The target is a DUF2147 domain-containing protein from Sphingomonadales.

Target sequence: MQKQIRAVALTMLAGAAIAAAPAPAKAEESKASDPILGVWQNPAGTIEVKTQYCGRNLCGVVTEASPAAQADARRAGTDPLVGVHLLQNFVRVDTNAWSGTAFVPDMNVHVAAHISMIDADHLKISGCELGGLICKSQDWTKVR

Starting minibinder: MSPNLRRLLSLPAPELLEVARRGEREPEVDPELVVALFAAIEAEREPGTPYALKDAFRRLLQRYKAARAQ

Predicted complex (target, then binder):
């Protein structure tokens, strides 16, 4: 008993020549590439602030705060501290610089402030009052 | 540095707070008093910084700024 029928399997080697068309990489509209956007931690490690755009201006919202920072804010009249706009109405004034208003929760004051981006993971927040007689500067670190 | 500011910067916190309470009753804010309050707060930045110093600083600073905005 001989001869199974040879099925000539016409296996068309489909020339995969179609794979040469690059799928258009959809240009992802990415505002996430702005290095000022992220979550930033103060030098003491007691507060985290998420930077975002509130309309055209940069703002910063408290996302985490230590129990001590929350207690200090509460004694000064701010409760809860999480959700507070620590950075308000920051307008870009140079490539890596913004000017706006900072809220200082433990003193319950608003101060004119300046943000300078030192590098992708470090920014400096500074403010002066009394025509420059009192000034403070803090280096904040990006944590995410 | 002025003699007034030098004296204010040398005061212990309880005495500075008493000066601040009197300064809050004055018709004009002494900006050197605001500077001295800020320096005292910064020097005591550890836990337990007296809230009374922060409150005096806030009220005097806000009065100074309001007077200049008018």
């Amino acid at each position: 008993m001989q001869k199974q029928i040879r099925a000539v399997a016409l296996t068309m080697l489909a020339g995969a020549a179609i794979a040469a068309a690059p799928a258009p990489a959809k240009a992802e509209e990415s505002k996430a590439s702005d290095p000022i956007l992220g979550v930033w931690q103060n030098p003491a490690g007691t507060i985290e602030v998420k930077t975002q755009y509130c309309g055209r201006n940069l703002c910063g919202v408290v996302t985490e705060a230590s129990p001590a920072a929350q207690a200090d804010a509460r004694r000064a009249g701010t409760d809860p501290l999480v959700g507070v706009h620590l950075l308000q109405n920051f307008v870009r004034v140079d490539t890596n610089a913004w000017s706006g208003t900072a809220f200082v929760p433990d003193m319950n004051v608003h101060v004119a402030a300046h943000i300078s981006m030192i590098d992708a993971d470090h920014l400096k927040i500074s403010g002066c009052e009394l025509g420059g007689l009192i000034c403070k500067s803090q280096d904040w670190t990006k944590v995410r | 540095m002025s003699p007034n500011l030098r004296r204010l910067l040398s005061l212990p916190a309880p005495e500075l707070l008493e000066v601040a309470r009197r300064g809050e009753r004055e018709p004009e804010v002494d900006p050197e008093l605001v500077v001295a309050l800020f320096a005292a707060i910064e020097a005591e930045r550890e836990p337990g910084t007296p809230y009374a110093l922060k409150d005096a600083f806030r009220r005097l600073l806000q009065r100074y700024k309001a007077a200049r905005a008018q």

All structures and binding changes described here are computed predictions, not experimental observations.

## Trial 1: V34Y

Each trial modifies the template, the best design so far, which is initially the starting binder. Its Val34, in helix 3, rests against target Leu130. What does V34Y do?

Result: Predicted affinity falls sharply, and the variant has no reliable binding pose. Tyrosine may be too bulky for the space beside Leu130.

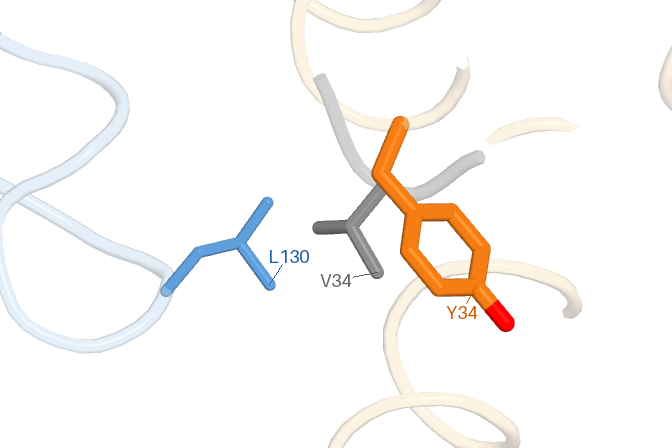
V34Y beside target Leu130, with the old side chain in gray, the new one in orange and the target in blue. Only one of the repeated predictions is pictured each time, with dashes for its possible hydrogen bonds; the description keeps to bonds found in a majority of the models.

## Trial 2: F38E

Binder Phe38, one turn along helix 3, lies against target Ile134. How does F38E fare?

Result: The mutation is computed to be highly unfavorable, and the binder cannot be placed with confidence. Putting a charge against a hydrophobic side chain is the likely cost.

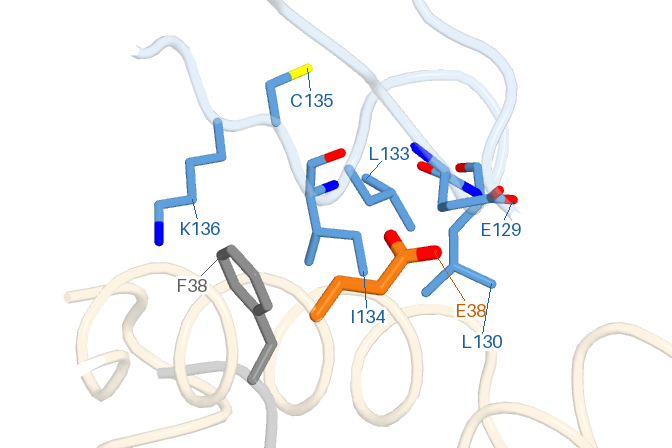
F38E, overlaid on the template's pose, near target Leu130, Leu133, Ile134 and Lys136.

## Trial 3: K65R

In helix 4, binder Lys65 lies along target Glu129, forms a salt bridge with it and hydrogen-bonds to the backbone of target His110. What follows from K65R?

Result: Predicted affinity rises, and this variant becomes the template. Arginine keeps both the salt bridge and the hydrogen bond. Its broad tip, with several hydrogen-bond donors, may serve the two partners more easily.

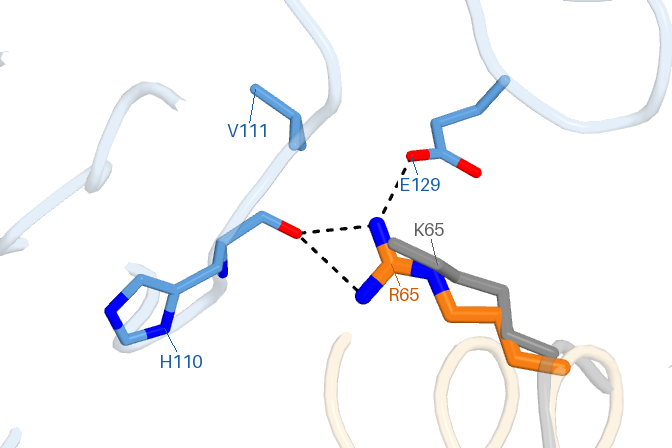
K65R with target His110, Val111 and Glu129.

## Trial 4: R65E

Binder Arg65 now links target Glu129 and the His110 backbone. What happens when R65E reverses its charge?

Result: The variant is far inferior by the score. Both links disappear, and Glu65 sits close to Glu129, where the like charges probably repel. A new contact between binder Leu61 and target Leu130 does not compensate.

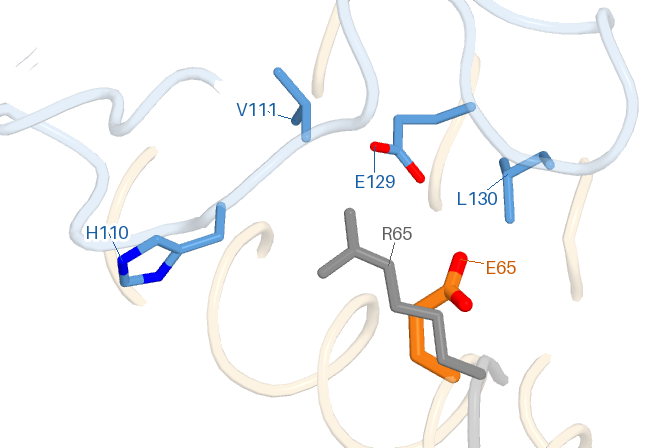
R65E with target His110, Glu129 and Leu130.

## Trial 5: Y51K

Binder Tyr51, early in helix 4, touches target Asp72 and Arg75 and hydrogen-bonds to the aspartate. How does Y51K compare?

Result: This mutation is predicted to be damaging. Lysine makes no salt bridge to Asp72 and touches only Arg75. A positive side chain may be poorly suited to lying against that arginine.

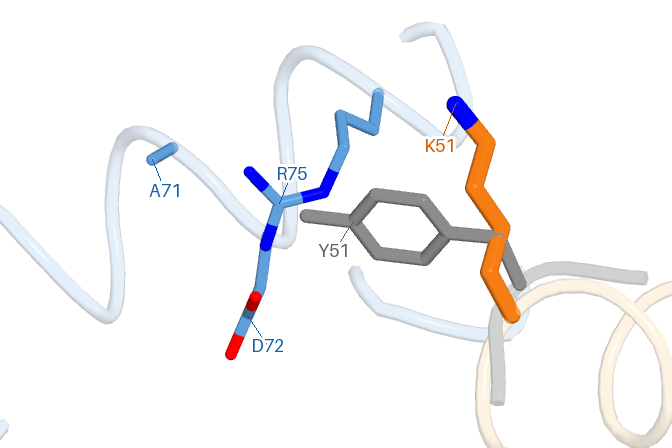
Y51K with target Ala71, Asp72 and Arg75.

## Trial 6: F38L and R65I

In the template, Phe38 contacts target Ile134 and Lys136, while Arg65 bonds to target Glu129 and His110. What is the joint effect of F38L and R65I?

Result: Predicted affinity drops steeply. Leu38 reaches only Ile134, and Ile65 touches Glu129 but cannot make polar bonds with its side chain. Binder Lys54 also loses its salt bridge to target Asp106. Either mutation, or both, could be responsible.

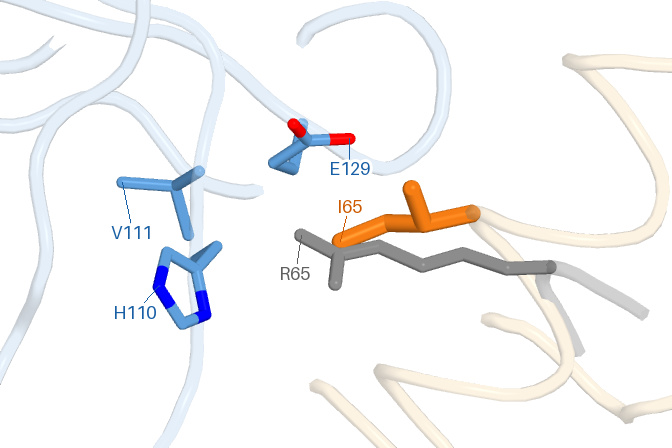
R65I, one of the two mutations, with target His110, Val111 and Glu129.

## Trial 7: R65H

Binder Arg65 pairs with target Glu129 and reaches the His110 backbone. What does the shorter ring introduced by R65H do?

Result: The mutation is predicted to be tolerated, with about the same score, and the template keeps arginine. His65 replaces both interactions with a hydrogen bond to Glu129. This suggests that a well-placed donor can suffice without a full positive charge.

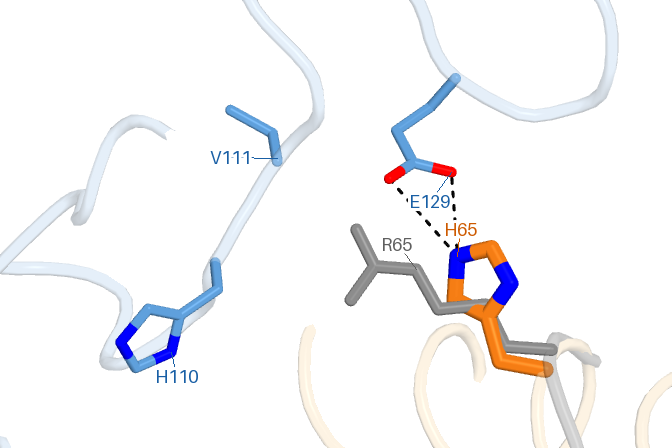
R65H with target His110, Val111 and Glu129.

## Trial 8: R58M

Binder Arg58, midway along helix 4, lies across target strand residues Asn108 and Val109. What comes of R58M, which offers a long but uncharged chain?

Result: The change is computed to be strongly unfavorable. Methionine only grazes target Met107, Asn108 and Val109. Binder Lys54 also loses packing against target Asp106 and Met107, as does binder Leu61 against Glu129. Arginine may help seat this whole stretch of helix.

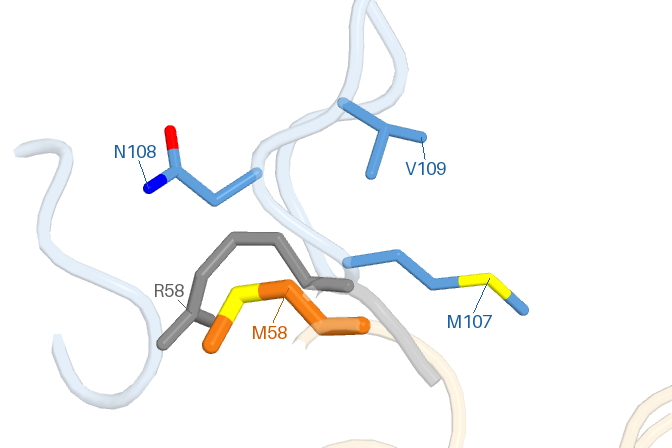
R58M with target Met107, Asn108 and Val109.

## Trial 9: R58W

The template still has Arg58 against target Asn108 and Val109. How does a large aromatic side chain fare in R58W?

Result: Predicted affinity falls a long way. Yet tryptophan contacts target Met107, Asn108 and Val109 and hydrogen-bonds to the Asn108 backbone, while only the packing of binder Lys54 against target Asp106 is lost. These contacts do not explain so large a drop.

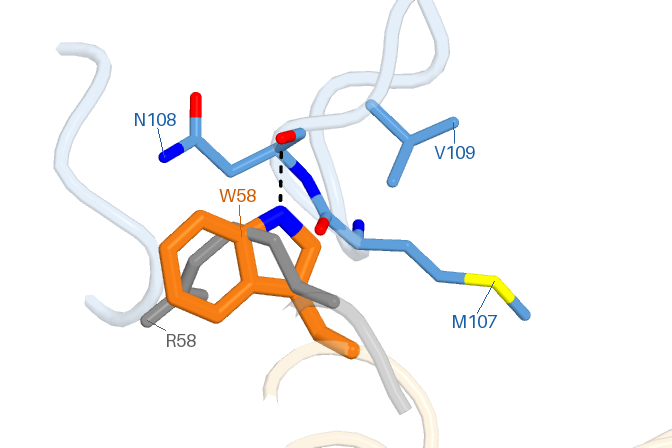
R58W with target Met107, Asn108 and Val109.

## Trial 10: L61V

Binder Leu61, in helix 4, leans on target Glu129. What is the effect of shortening it with L61V?

Result: By the score, the variant is much inferior. Valine no longer reaches Glu129 and just brushes target Val109, and binder Lys54 loses packing against target Asp106 and Met107. Valine is probably too short, and its branching also suits a helix less well.

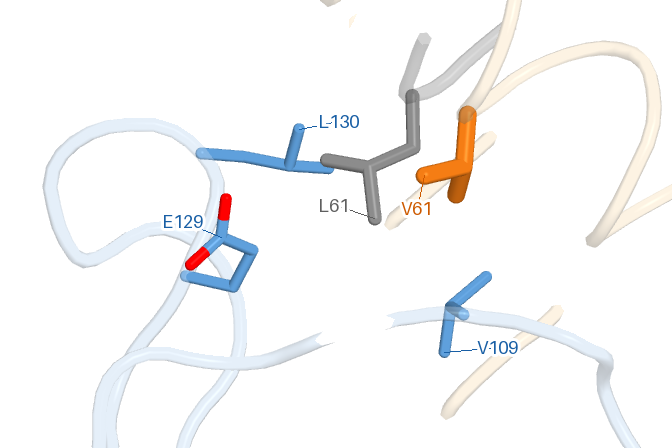
L61V with target Val109, Glu129 and Leu130.

## Trial 11: Y51E and R65Q

Binder Tyr51 contacts target Asp72 and Arg75, and binder Arg65 engages target Glu129 and His110. How do Y51E and R65Q perform together?

Result: The pair is computed to be unfavorable. Glu51 gains a salt bridge to Arg75 but brings its negative charge near Asp72. Gln65 hydrogen-bonds to Glu129 and the His110 backbone, without a salt bridge, and nearby contacts rearrange. Repulsion from Asp72 may contribute, but the two mutations' effects cannot be separated.

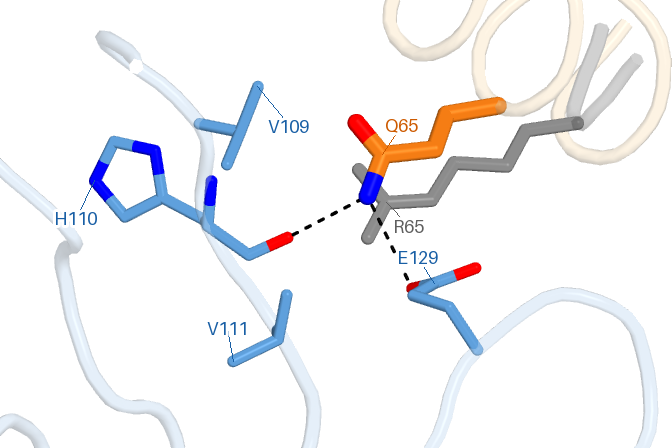
R65Q, one of the two mutations, with target Val109, His110 and Glu129.

## Trial 12: K54M and Y64I

In helix 4, binder Lys54 forms a salt bridge with target Asp106 and touches Met107, while binder Tyr64 rests on target Leu130. What do K54M and Y64I do in combination?

Result: They are predicted to be severely damaging, and no dependable pose emerges. Losing the charge that pairs with Asp106 or the ring against Leu130 could each matter, but neither mutation is tested alone.

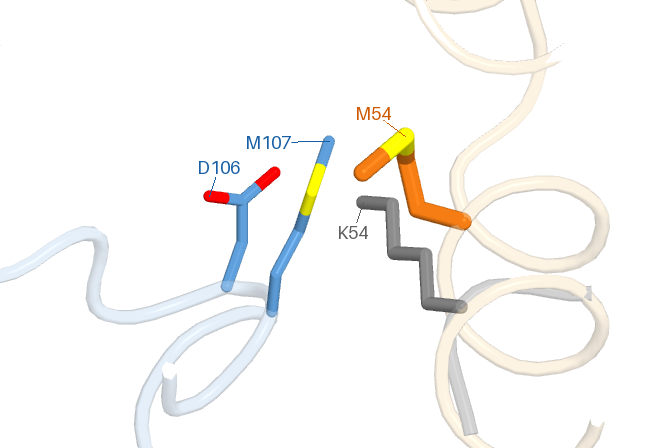
K54M, with the variant overlaid on the template's pose, near target Asp106 and Met107.

## Trial 13: R65A

Binder Arg65 bonds to target Glu129 and the His110 backbone. What happens when R65A trims it to a methyl group?

Result: Predicted affinity falls substantially. Ala65 makes no lasting target contact, the pose shifts, and binder Leu61 picks up target Leu130. A polar link from position 65 appears to anchor this end of the helix.

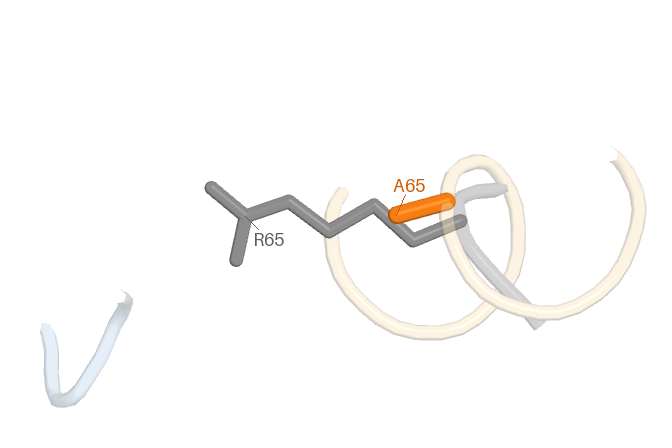
R65A, with the old binder overlaid on the new pose and no target residue close enough to draw.

## Trial 14: P50R

Binder Pro50, at the beginning of helix 4, has no consistent contact with the target. What does P50R bring?

Result: The mutation is predicted to be advantageous and joins K65R in the template. Arg50 makes no consistent target contact either, so direct interactions do not explain the gain. An effect on backbone flexibility or long-range electrostatics is possible.

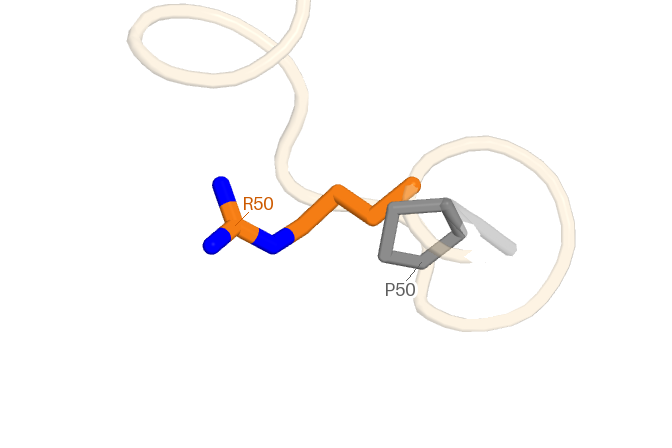
P50R, with no target residue close enough to draw.

## Trial 15: R58L

In the new template, Arg58 still contacts target Asn108 and Val109. How does the branched hydrophobic side chain of R58L compare?

Result: This variant is markedly inferior by the score. Leucine only skims target Met107, Asn108 and Val109. With methionine and tryptophan also faring poorly, the position seems to favor arginine's combination of reach and charge, although no salt bridge is seen.

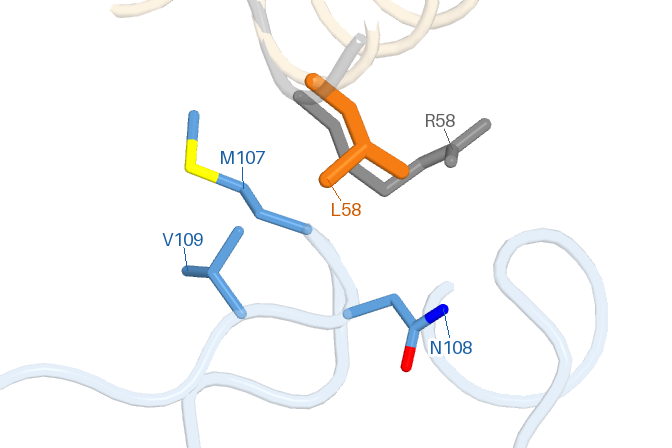
R58L with target Met107, Asn108 and Val109.

## Trial 16: F57M

Binder Phe57, in helix 4, sits against target Met107 and Ile134. What follows from F57M?

Result: Predicted affinity is essentially unchanged, and the template stays as it is. Met57 retains only the Met107 contact, and binder Ile41 loses its own contact with that residue. Meanwhile, binder Lys54 gains a salt bridge to target Asp72, and binder Arg58 moves from target Asn108 and Val109 to Ala76 and Met107. The gains and losses may cancel.

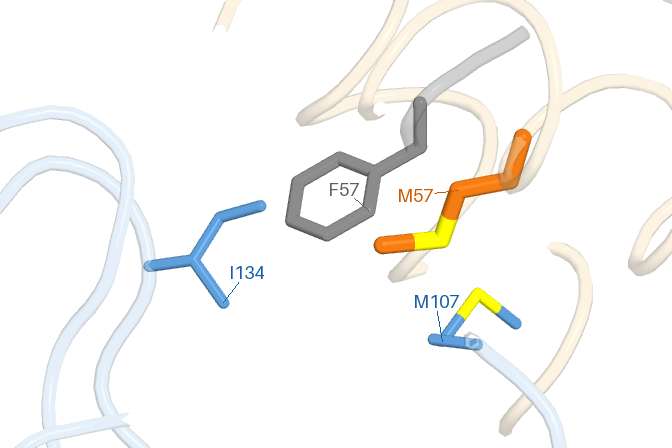
F57M with target Met107 and Ile134.

## Trial 17: Y51T and F57M

The template's Tyr51 hydrogen-bonds to target Asp72 and touches Arg75, and its Phe57 contacts target Met107 and Ile134. What do Y51T and F57M do together?

Result: The pair is superior by the score and is carried forward. Thr51 touches Arg75 without bonding to Asp72, and the other contacts change as they do with F57M alone. Since F57M alone is neutral, Y51T appears to supply the gain, at least alongside Met57. A small, uncharged residue may fit well here while binder Lys54 engages Asp72.

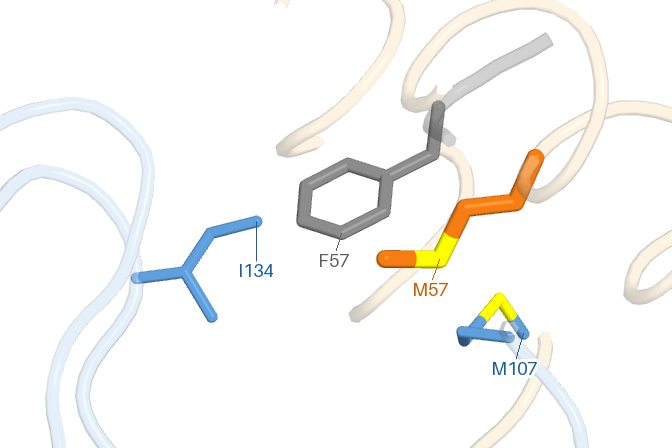
F57M, here combined with Y51T, with target Met107 and Ile134.

## What the target wants

The best design overall carries P50R, Y51T, F57M and K65R. It is far superior to the starting binder by the score, and its interface is predicted with confidence.

Final minibinder: MSPNLRRLLSLPAPELLEVARRGEREPEVDPELVVALFAAIEAEREPGTRTALKDAMRRLLQRYRAARAQ

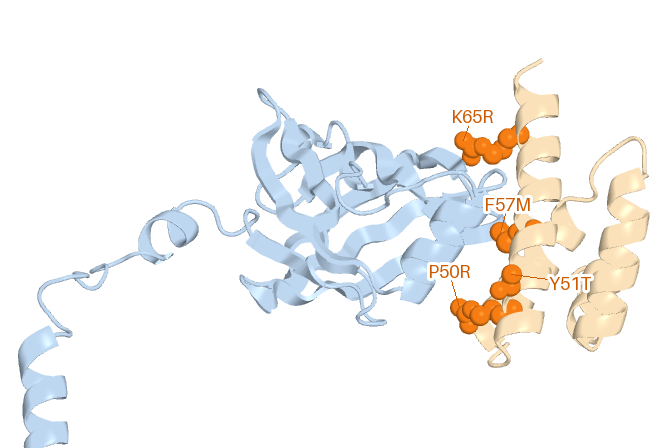
The final complex, with the target in pale blue, the binder in pale orange and the side chains that differ from the start as orange spheres.

The predictions favor hydrophobic side chains over target Leu130, Leu133 and Ile134, supplied by binder Val34, Val35, Phe38 and Tyr64. Position 34 appears to need a compact residue and position 38 a large nonpolar one. Along helix 4, methionine or phenylalanine at 57 covers target Met107, and leucine at 61 reaches target Val109 and Glu129.

Polar contacts surround this patch. Binder position 65 favors a hydrogen-bond donor for target Glu129, with arginine and histidine faring best. Binder Lys54 pairs with target Asp72 and Asp106, Asp55 with target Arg75, and Glu42 with target Lys136, while Gln62 bonds to the target backbone at Met107 and Asn108. None of these four binder residues is tested by a single mutation. Arginine is preferred at 58, where it ends up against target Ala76 and Met107, and at 50, away from direct contact. Threonine suits 51 when paired with Met57.

The predictions argue against tyrosine at 34, an acid at 38 or 65, alanine at 65, lysine at 51, valine at 61 and hydrophobic replacements for Arg58.